The target is a glutaredoxin domain-containing protein from the Terrabacteria group.

Target sequence: MSMFSTLSPYGRLSAPPVVPVVVYGRRWCGLTQMVRRYLDRNGIPYEYVDLDAHPEARSRLAWMTGGRVYNPVVYVGGEVLVQPTIGELQWALSRSGQR

Starting nanobody, numbered sequentially along the chain: EVQLVESGGGVVQPGGSLRLSCAASGFTIDLYDMYWYRQAAGIERELIASIYLLDVTQYVDSVKGRFTISRDNSENTMYLQMNSLRAEDTGLYYCASEKFRFSGGPPGKLYWGQGTLVTVSS

In silico complex, binder last:
């Protein structure tokens, strides 16, 4: 019987949930929407958090990233990407098993 | 020193509710991904609920709509509110944590609690 550690929070046993992808950013940010369009076109499920609609989330993110608000911040299965290029996003997704 | 201590398990009738707690020490839970797993006798431990960066949550289908994961950063404690309990929910419930990382960093270590027993029986 394998150890649970081989099942990591990114994977599950019998009916695992989808590895989480979350995009945090302002709706009117071009980089944020570019990331969303990429995920949409590639059929990658994700949640979007509009930082203008959630100022507490914006403040907590800024605290975590050195006091500045970045758009977007993309979370991929335990990895936090600050303003990633599409290539960086693709690489993180491949490590998480999304591709 | 990282510690996770679960509590709140017990015996409950079908349809009942329980609230599990996972008290953390040695780290601040808002910087960590947090998880609930359960293990029934003779079965592999399964992930049932997750709470991620900025409290984004996910659930397996079998508990979605009945269980709610949450955390209170001021008490450094994660919770699992379990409603409409069924016999199949019987098992040991574990919390687990992993520090999130910025891109290019090594995978974080997964820390585990010791479990709290939930028994759903008539």
């Amino acid at each position: 019987m394998s150890m649970f550690s081989t099942l990591s929070p990114y994977g599950r046993l019998s009916a695992p949930p989808v590895v989480p992808v979350v995009v945090y950013g302002r709706r009117w940010c071009g980089l944020t929407q570019m990331v969303r369009r990429y995920l949409d076109r590639n059929g990658i499920p994700y949640e979007y958090v509009d930082l203008d609609a959630h100022p507490e989330a914006r403040s907590r993110l800024a605290w975590m990233t050195g006091g500045r608000v970045y758009n977007p911040v993309v979370y991929v299965g335990g990895e936090v990407l600050v303003q990633p290029t599409i290539g960086e996003l693709q690489w993180a997704l491949s490590r998480s098993g999304q591709r | 020193e990282v510690q996770l201590v679960e509590s709140g398990g017990g015996v409950v009738q079908p349809g009942g509710s329980l609230r599990l707690s996972c008290a953390a020490s040695g780290f601040t839970i808002d910087l960590y991904d947090m998880y609930w797993y359960r293990q029934a006798a003779g079965i592999e431990r399964e992930l049932i609920a997750s709470i991620y960066l900025l409290d984004v949550t996910q659930y397996v289908d079998s508990v979605k709509g009945r269980f709610t994961i949450s955390r209170d950063n001021s008490e450094n404690t994660m919770y699992l509110q379990m409603n409409s309990l069924r016999a199949e929910d019987t098992g040991l419930y574990y919390c687990a944590s992993e520090k999130f990382r910025f891109s290019g960093g090594p995978p974080g270590k997964l820390y585990w609690g010791q479990g709290t027993l939930v028994t759903v029986s008539s």

All structures and effects of sequence changes described here are computed predictions, not measurements.

The L53N/G104Y mutant is predicted to bind worse than the starting nanobody, which remains the working design. Leu53, in the binder's CDR2 loop, rests against target Tyr24, Met64 and Tyr75 and makes a backbone hydrogen bond to Tyr24. Gly104, in CDR3, hydrogen bonds through its backbone to target Glu79. The mutant cannot be placed reliably on the target. Polar asparagine may suit the hydrophobic patch poorly, or tyrosine may crowd the loop, but the two effects cannot be separated.

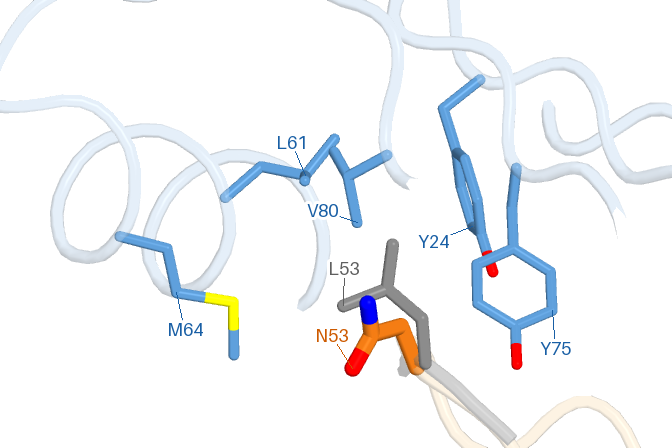
L53N overlaid on the working design's pose near target Tyr24, Met64 and Tyr75, with the old side chain gray, the new one orange and target residues blue. Only one of the repeated predictions is pictured each time, with dashes for its possible hydrogen bonds; some don't hold up in repeat predictions, and the text doesn't count them.

Q58D, in CDR2, is predicted to diminish binding and is dropped. Binder Gln58 lies against target Pro20, whereas the aspartate mutant has no dependable pose. A shorter, negatively charged side chain may be a poor match for this part of the surface.

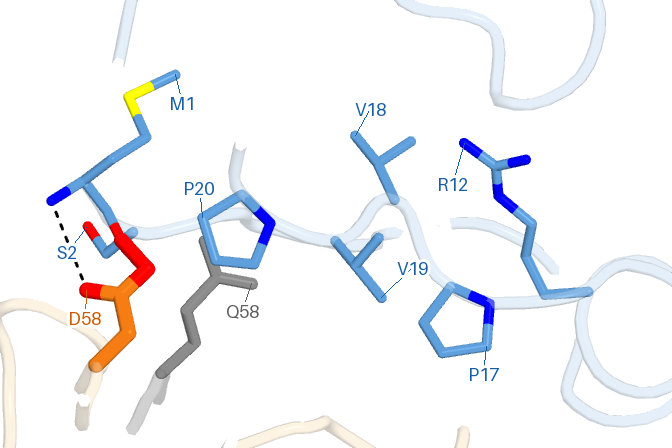
Q58D beside target Arg12, Pro17, Val18, Val19 and Pro20.

With Y52I, also in CDR2, predicted affinity is higher, and this mutant becomes the working design. Tyr52 touches target Pro20 and Tyr75, and isoleucine keeps only the Tyr75 contact. The nanobody shifts, however, bringing its Leu53 against target Leu61. The smaller hydrophobic side chain may let the loop settle more closely onto the target.

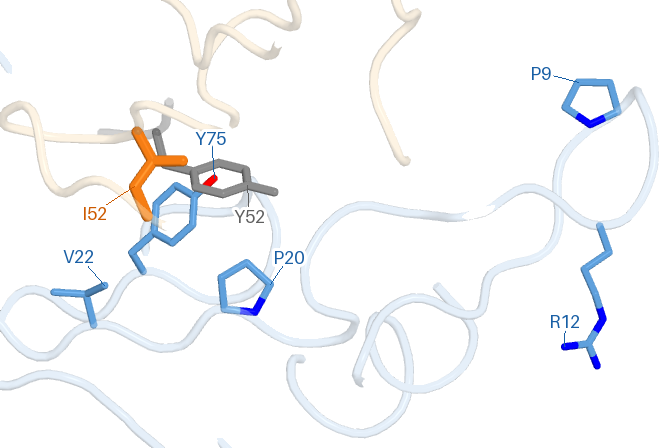
Y52I with target Pro20, Val22 and Tyr75.

V56R/R101N is predicted to be very damaging, so the pair is not kept. In the working design, CDR2 Val56 contacts target Val22 and Tyr24. CDR3 Arg101 lies along target Gly78 and Glu79, with backbone-to-backbone hydrogen bonds to Gly78 and Val80. No reliable complex emerges for the mutant, and this result alone does not show which edit is responsible.

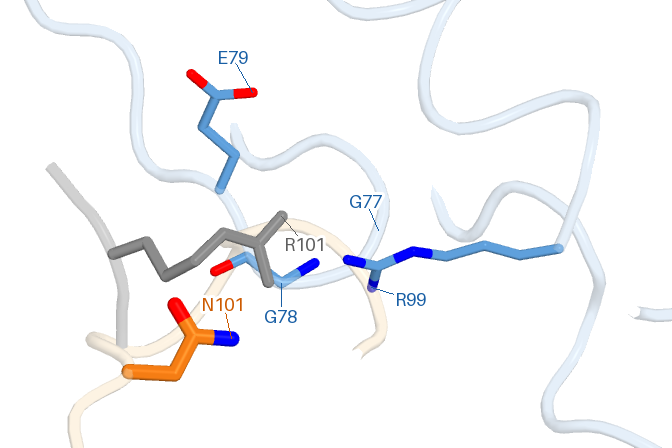
R101N overlaid on the working design's pose near target Gly77, Gly78, Glu79 and Arg99.

R101N alone is predicted to bind far worse and is discarded. It leaves the nanobody's placement uncertain, and is enough to account for the previous loss. Asparagine could in principle make the same backbone hydrogen bonds, and it removes a positive charge near target Arg99, so the contacts do not readily explain the result. Arginine's long side chain may help hold the loop along target Gly78 and Glu79.

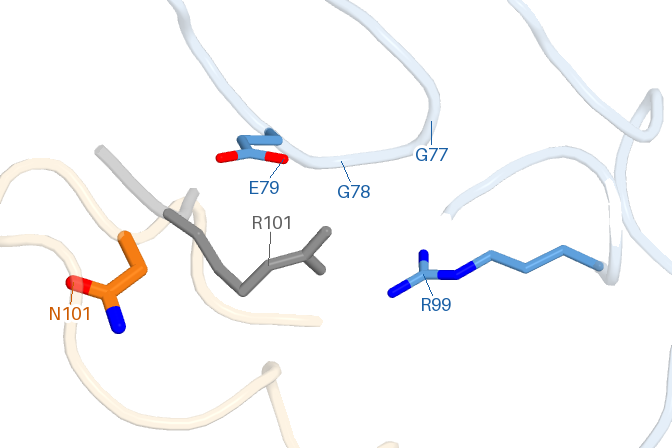
R101N on the working design's pose, beside target Gly78, Glu79 and Arg99.

Predicted affinity is far lower for R101N/F102W, and the working design stays as it is. Binder Phe102 sits against target Val80, next to the backbone pairing made by binder Arg101. A larger ring does not compensate for the asparagine, and the binding mode is unresolved. The effect of tryptophan itself cannot be read from this pair.

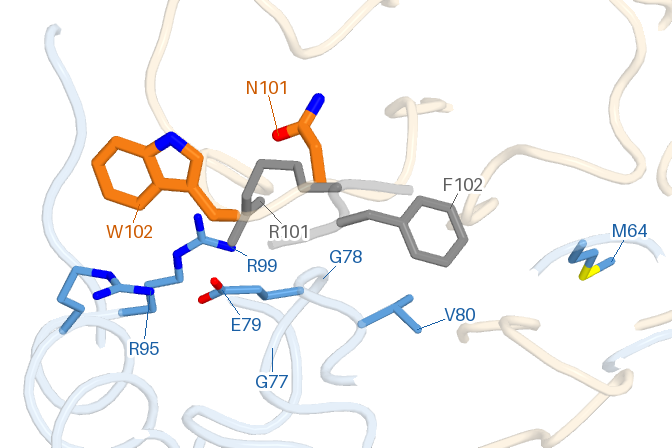
R101N/F102W overlaid on the working design's pose near target Met64, Gly78, Glu79 and Val80.

V56R/F100L is predicted to boost binding, and both edits join Y52I in the working design. Where Val56 touches target Val22 and Tyr24, arginine reaches Val49 and forms a salt bridge with Glu47. In CDR3, Leu100 keeps phenylalanine's contacts with target Tyr75 and Val80 but gives up Met64. As the pose adjusts, binder Phe102 picks up target Met64, binder Leu54 loses it, and binder Leu53 leaves target Leu61 and Val80. The new charge pair and the smaller residue at 100 may both contribute.

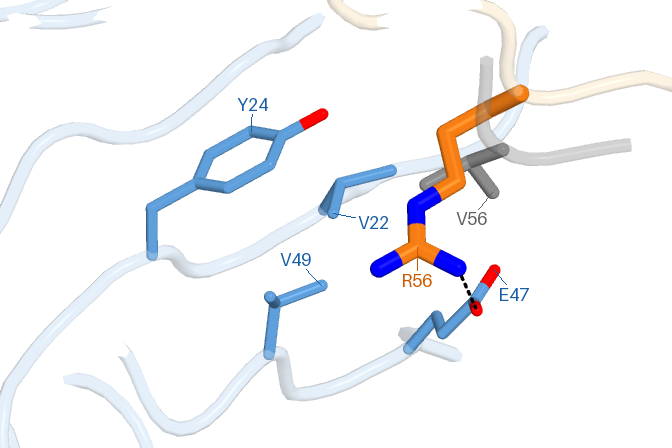
V56R among target Val22, Tyr24, Glu47 and Val49.

In this new background, R101N is predicted to diminish binding sharply and is set aside. Binder Arg101 now forms a salt bridge with target Glu79 as well as its backbone bonds to Gly78 and Val80, while the mutant has no trustworthy pose. Losing the bridge may matter, but cannot be the whole reason, since the edit is also damaging in a background that lacks it.

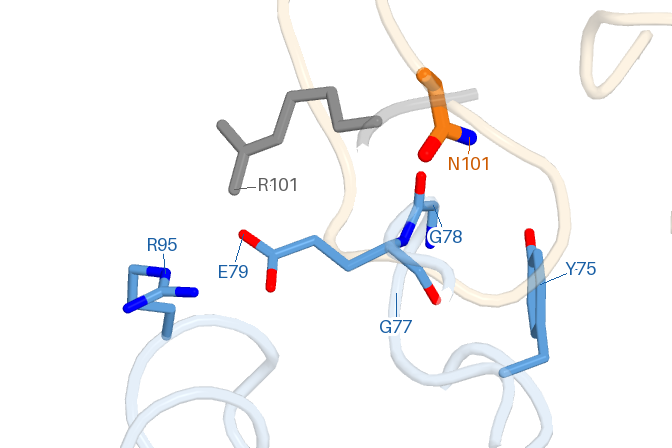
R101N on the working design's pose, with target Tyr75, Gly78, Glu79 and Arg95.

The Q58M mutant is predicted to bind much worse and is not adopted. Methionine might seem a reasonable partner for target Pro20, which binder Gln58 touches, yet the mutant finds no well-defined position. The site may prefer a side chain with a hydrogen bond donor at its tip, although the contacts do not establish this.

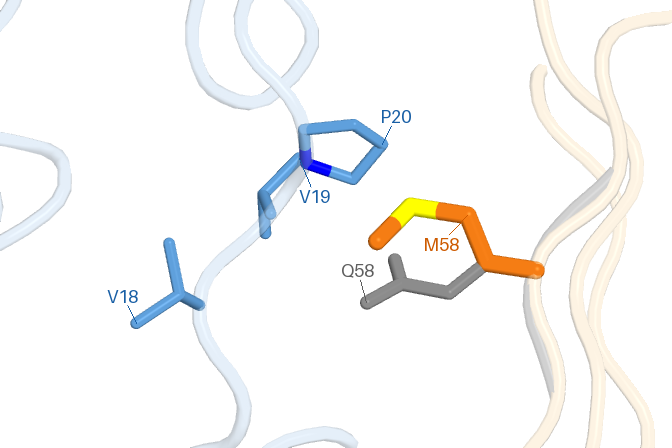
Q58M overlaid on the working design's pose near target Val18, Val19 and Pro20.

R56S lowers predicted affinity greatly, so arginine stays. Binder Arg56 stretches across target Glu47 and Val49 and pairs with the glutamate's charge. Serine is probably too short to reach either residue and has no charge to offer, and the modelled complex becomes uncertain. This supports a useful role for Arg56, though it does not compare arginine directly with the original valine.

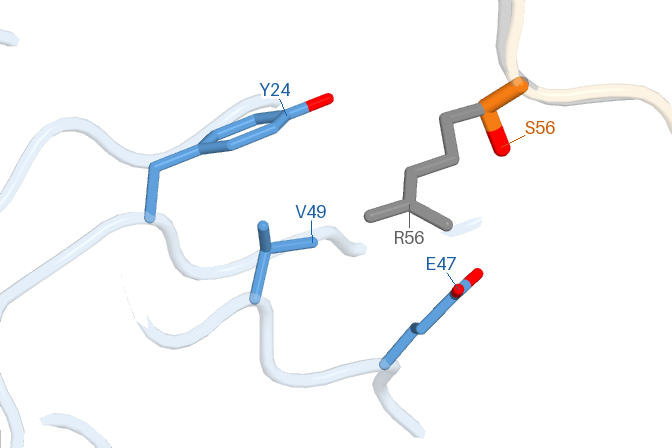
R56S on the working design's pose, beside target Tyr24, Glu47 and Val49.

L31F/F102W is predicted to be strongly damaging and is rejected. CDR1 Leu31 contacts target Met64, and CDR3 Phe102 fits against Met64, Thr65 and Val80. Both edits add bulk around the same methionine, and the mutant cannot be positioned with confidence. Crowding is a plausible cause, whether from one ring or from the two together.

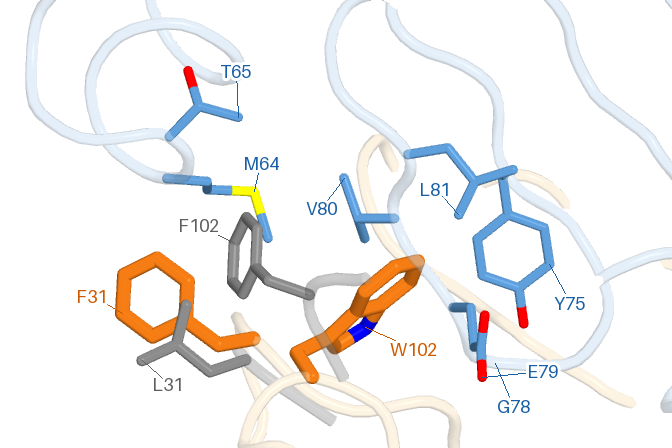
L31F/F102W overlaid on the working design's pose near target Met64, Thr65 and Val80.

R101N/F102W, now made alongside Arg56 and Leu100, is predicted to bind far worse, leaving the working design unchanged. It removes the arginine that pairs with target Glu79 and enlarges the ring lying against target Met64, Thr65 and Val80. No convincing pose results. Because R101N is so harmful alone, this says little about tryptophan.

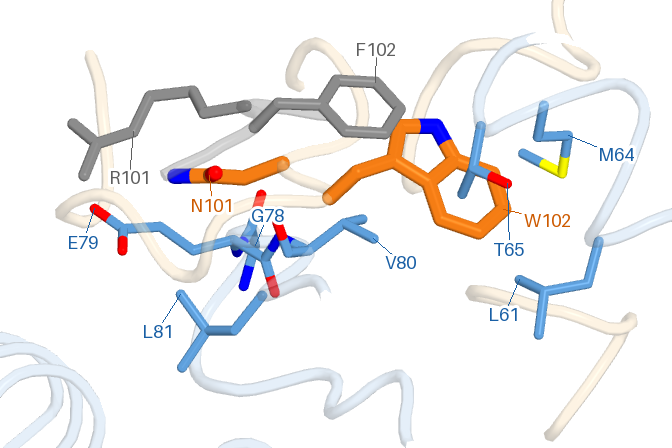
R101N/F102W on the working design's pose, with target Met64, Thr65, Glu79 and Val80.

L31F/E98R is predicted to be advantageous, and both edits are carried forward. Phe31 keeps leucine's contact with target Met64 and adds Trp63, a natural partner for an aromatic ring. CDR3 position 98 makes no consistent target contact here as either glutamate or arginine. The pose moves, so that binder Asp30 meets target Trp63 and binder Leu53 regains Leu61 and Val80, while binder Ser103 loses its backbone bond to target Val80. The contacts point toward Phe31, but the charge reversal at 98 may also contribute.

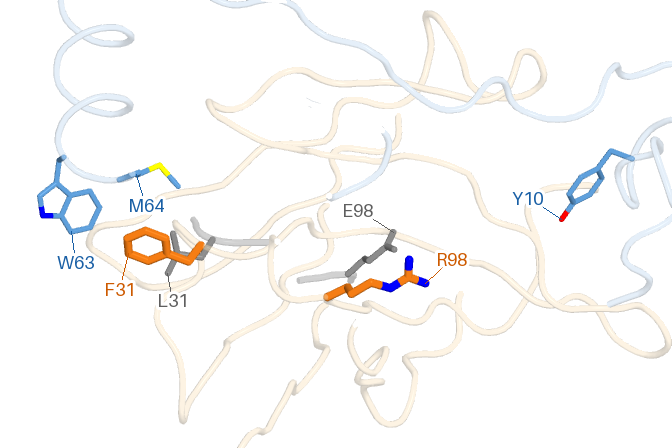
L31F/E98R with target Tyr10, Trp63 and Met64.

For L100F, which restores the original CDR3 residue, predicted affinity is much lower, and leucine is retained. Leu100 nestles against target Tyr75, Gly78 and Val80. In a shifted pose, phenylalanine keeps Val80 but trades the other two for Met64. In this background, the smaller aliphatic side chain appears to fit better beside the stretch of target backbone that CDR3 pairs with.

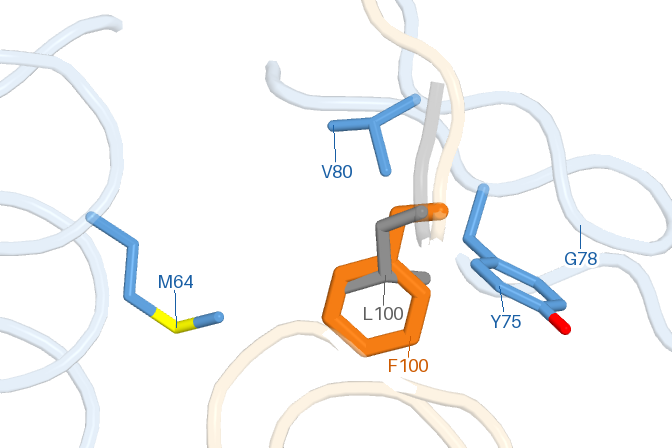
L100F among target Met64, Tyr75, Gly78 and Val80.

The Q58R mutant is predicted to bind better and becomes the working design. With a shift in pose, binder position 58 exchanges its contact with target Pro20 for a salt bridge to Glu47, which already pairs with binder Arg56. A long, positive side chain seems to suit this acidic spot. That would fit the earlier results too, since neither aspartate nor methionine could form the bridge.

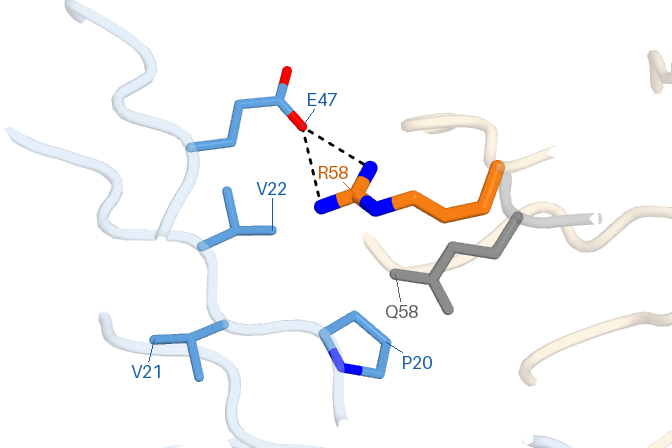
Q58R beside target Pro20, Val21, Val22 and Glu47.

L54K, in CDR2, is predicted to diminish binding severely and is dropped. Leu54 tucks between target Tyr24 and the helix residues Ala57, Arg60 and Leu61. Lysine would bring a positive charge into this largely hydrophobic site, close to that of Arg60, which may be why the mutant lacks a reliable pose.

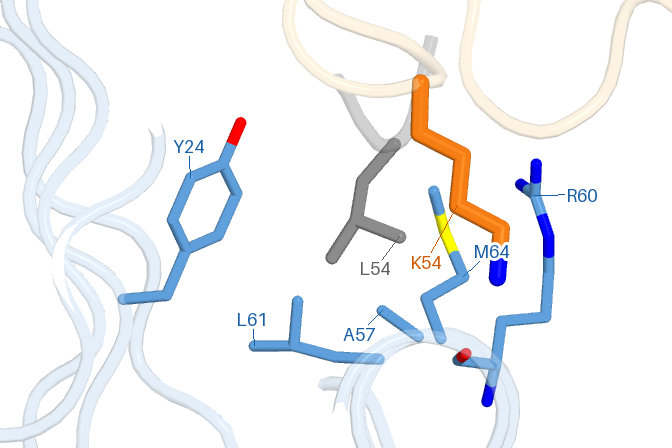
L54K overlaid on the working design's pose near target Tyr24, Ala57, Arg60 and Leu61.

With I52N/L54A, predicted affinity is far lower, and neither edit is kept. Asparagine puts a polar group where binder Ile52 meets target Tyr75, and alanine removes most of the side chain lying against target Tyr24, Ala57, Arg60 and Leu61. The mutant's placement is uncertain. Lost hydrophobic packing is the likely cause, though each edit's share is unknown.

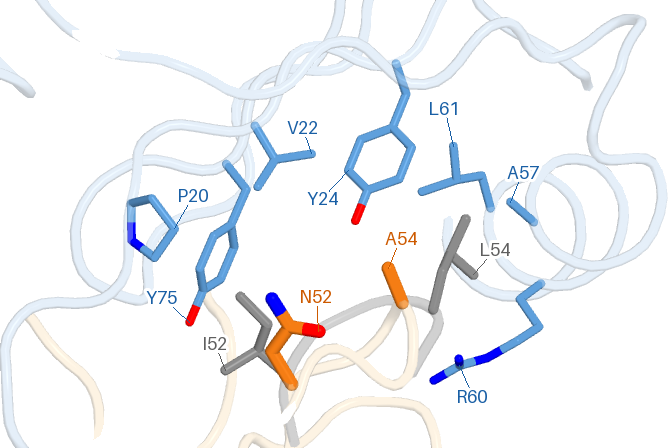
I52N/L54A with target Tyr24, Ala57, Arg60, Leu61 and Tyr75.

D55P is predicted to be highly damaging, so aspartate remains. CDR2 Asp55 forms a salt bridge with target Arg60, whereas proline makes no lasting target contact. The nanobody also shifts, and its Arg56 no longer lies snugly against target Tyr24 and Glu47. Besides removing the charge, proline may reshape the loop and displace its neighbor.

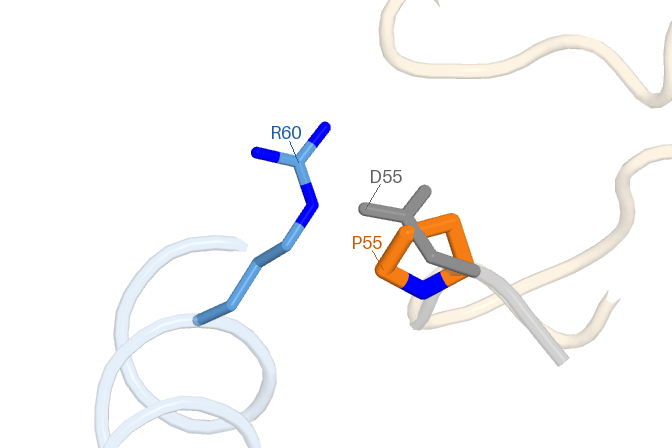
D55P beside target Arg60.

The best design overall is the Q58R mutant, which carries L31F/Y52I/V56R/Q58R/E98R/F100L. It is predicted to bind far better than the starting nanobody, and its interface is modelled with confidence.

Final sequence: EVQLVESGGGVVQPGGSLRLSCAASGFTIDFYDMYWYRQAAGIERELIASIILLDRTRYVDSVKGRFTISRDNSENTMYLQMNSLRAEDTGLYYCASRKLRFSGGPPGKLYWGQGTLVTVSS

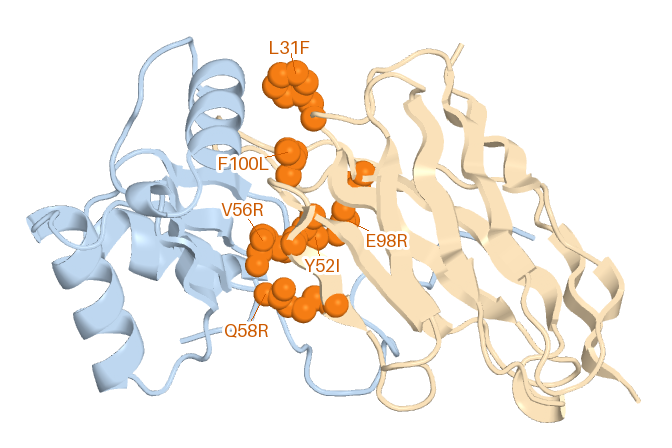
The whole final complex, with the target pale blue, the binder pale orange and side chains that differ from the start as orange spheres.

The predictions favor a binder that covers the target's hydrophobic surface around Tyr24, Leu61, Met64, Tyr75 and Val80 with medium-sized aliphatic side chains, here Ile52, Leu53, Leu54 and Leu100. At binder positions 52 and 100, these do better than the original aromatic residues. Rings have a place elsewhere, with binder Phe31 against target Trp63 and Met64 and binder Phe102 against Val80. The benefit of Phe31 is not separated from that of Arg98, which touches target Pro9 in the final model.

Around this core, the predictions favor complementary charges: arginines at binder positions 56 and 58 for target Glu47, and aspartate at 55 for target Arg60. They also favor keeping binder Arg101, whose side chain meets target Glu79 while its backbone pairs with Gly78 and Val80.

The single edits to avoid, by these predictions, are asparagine at 101, lysine at 54, proline at 55, serine at 56, aspartate or methionine at 58, and a return to phenylalanine at 100. Asparagine at 52 or 53, alanine at 54, tryptophan at 102 and tyrosine at 104 appear only in unfavorable pairs, so the case against each is less certain.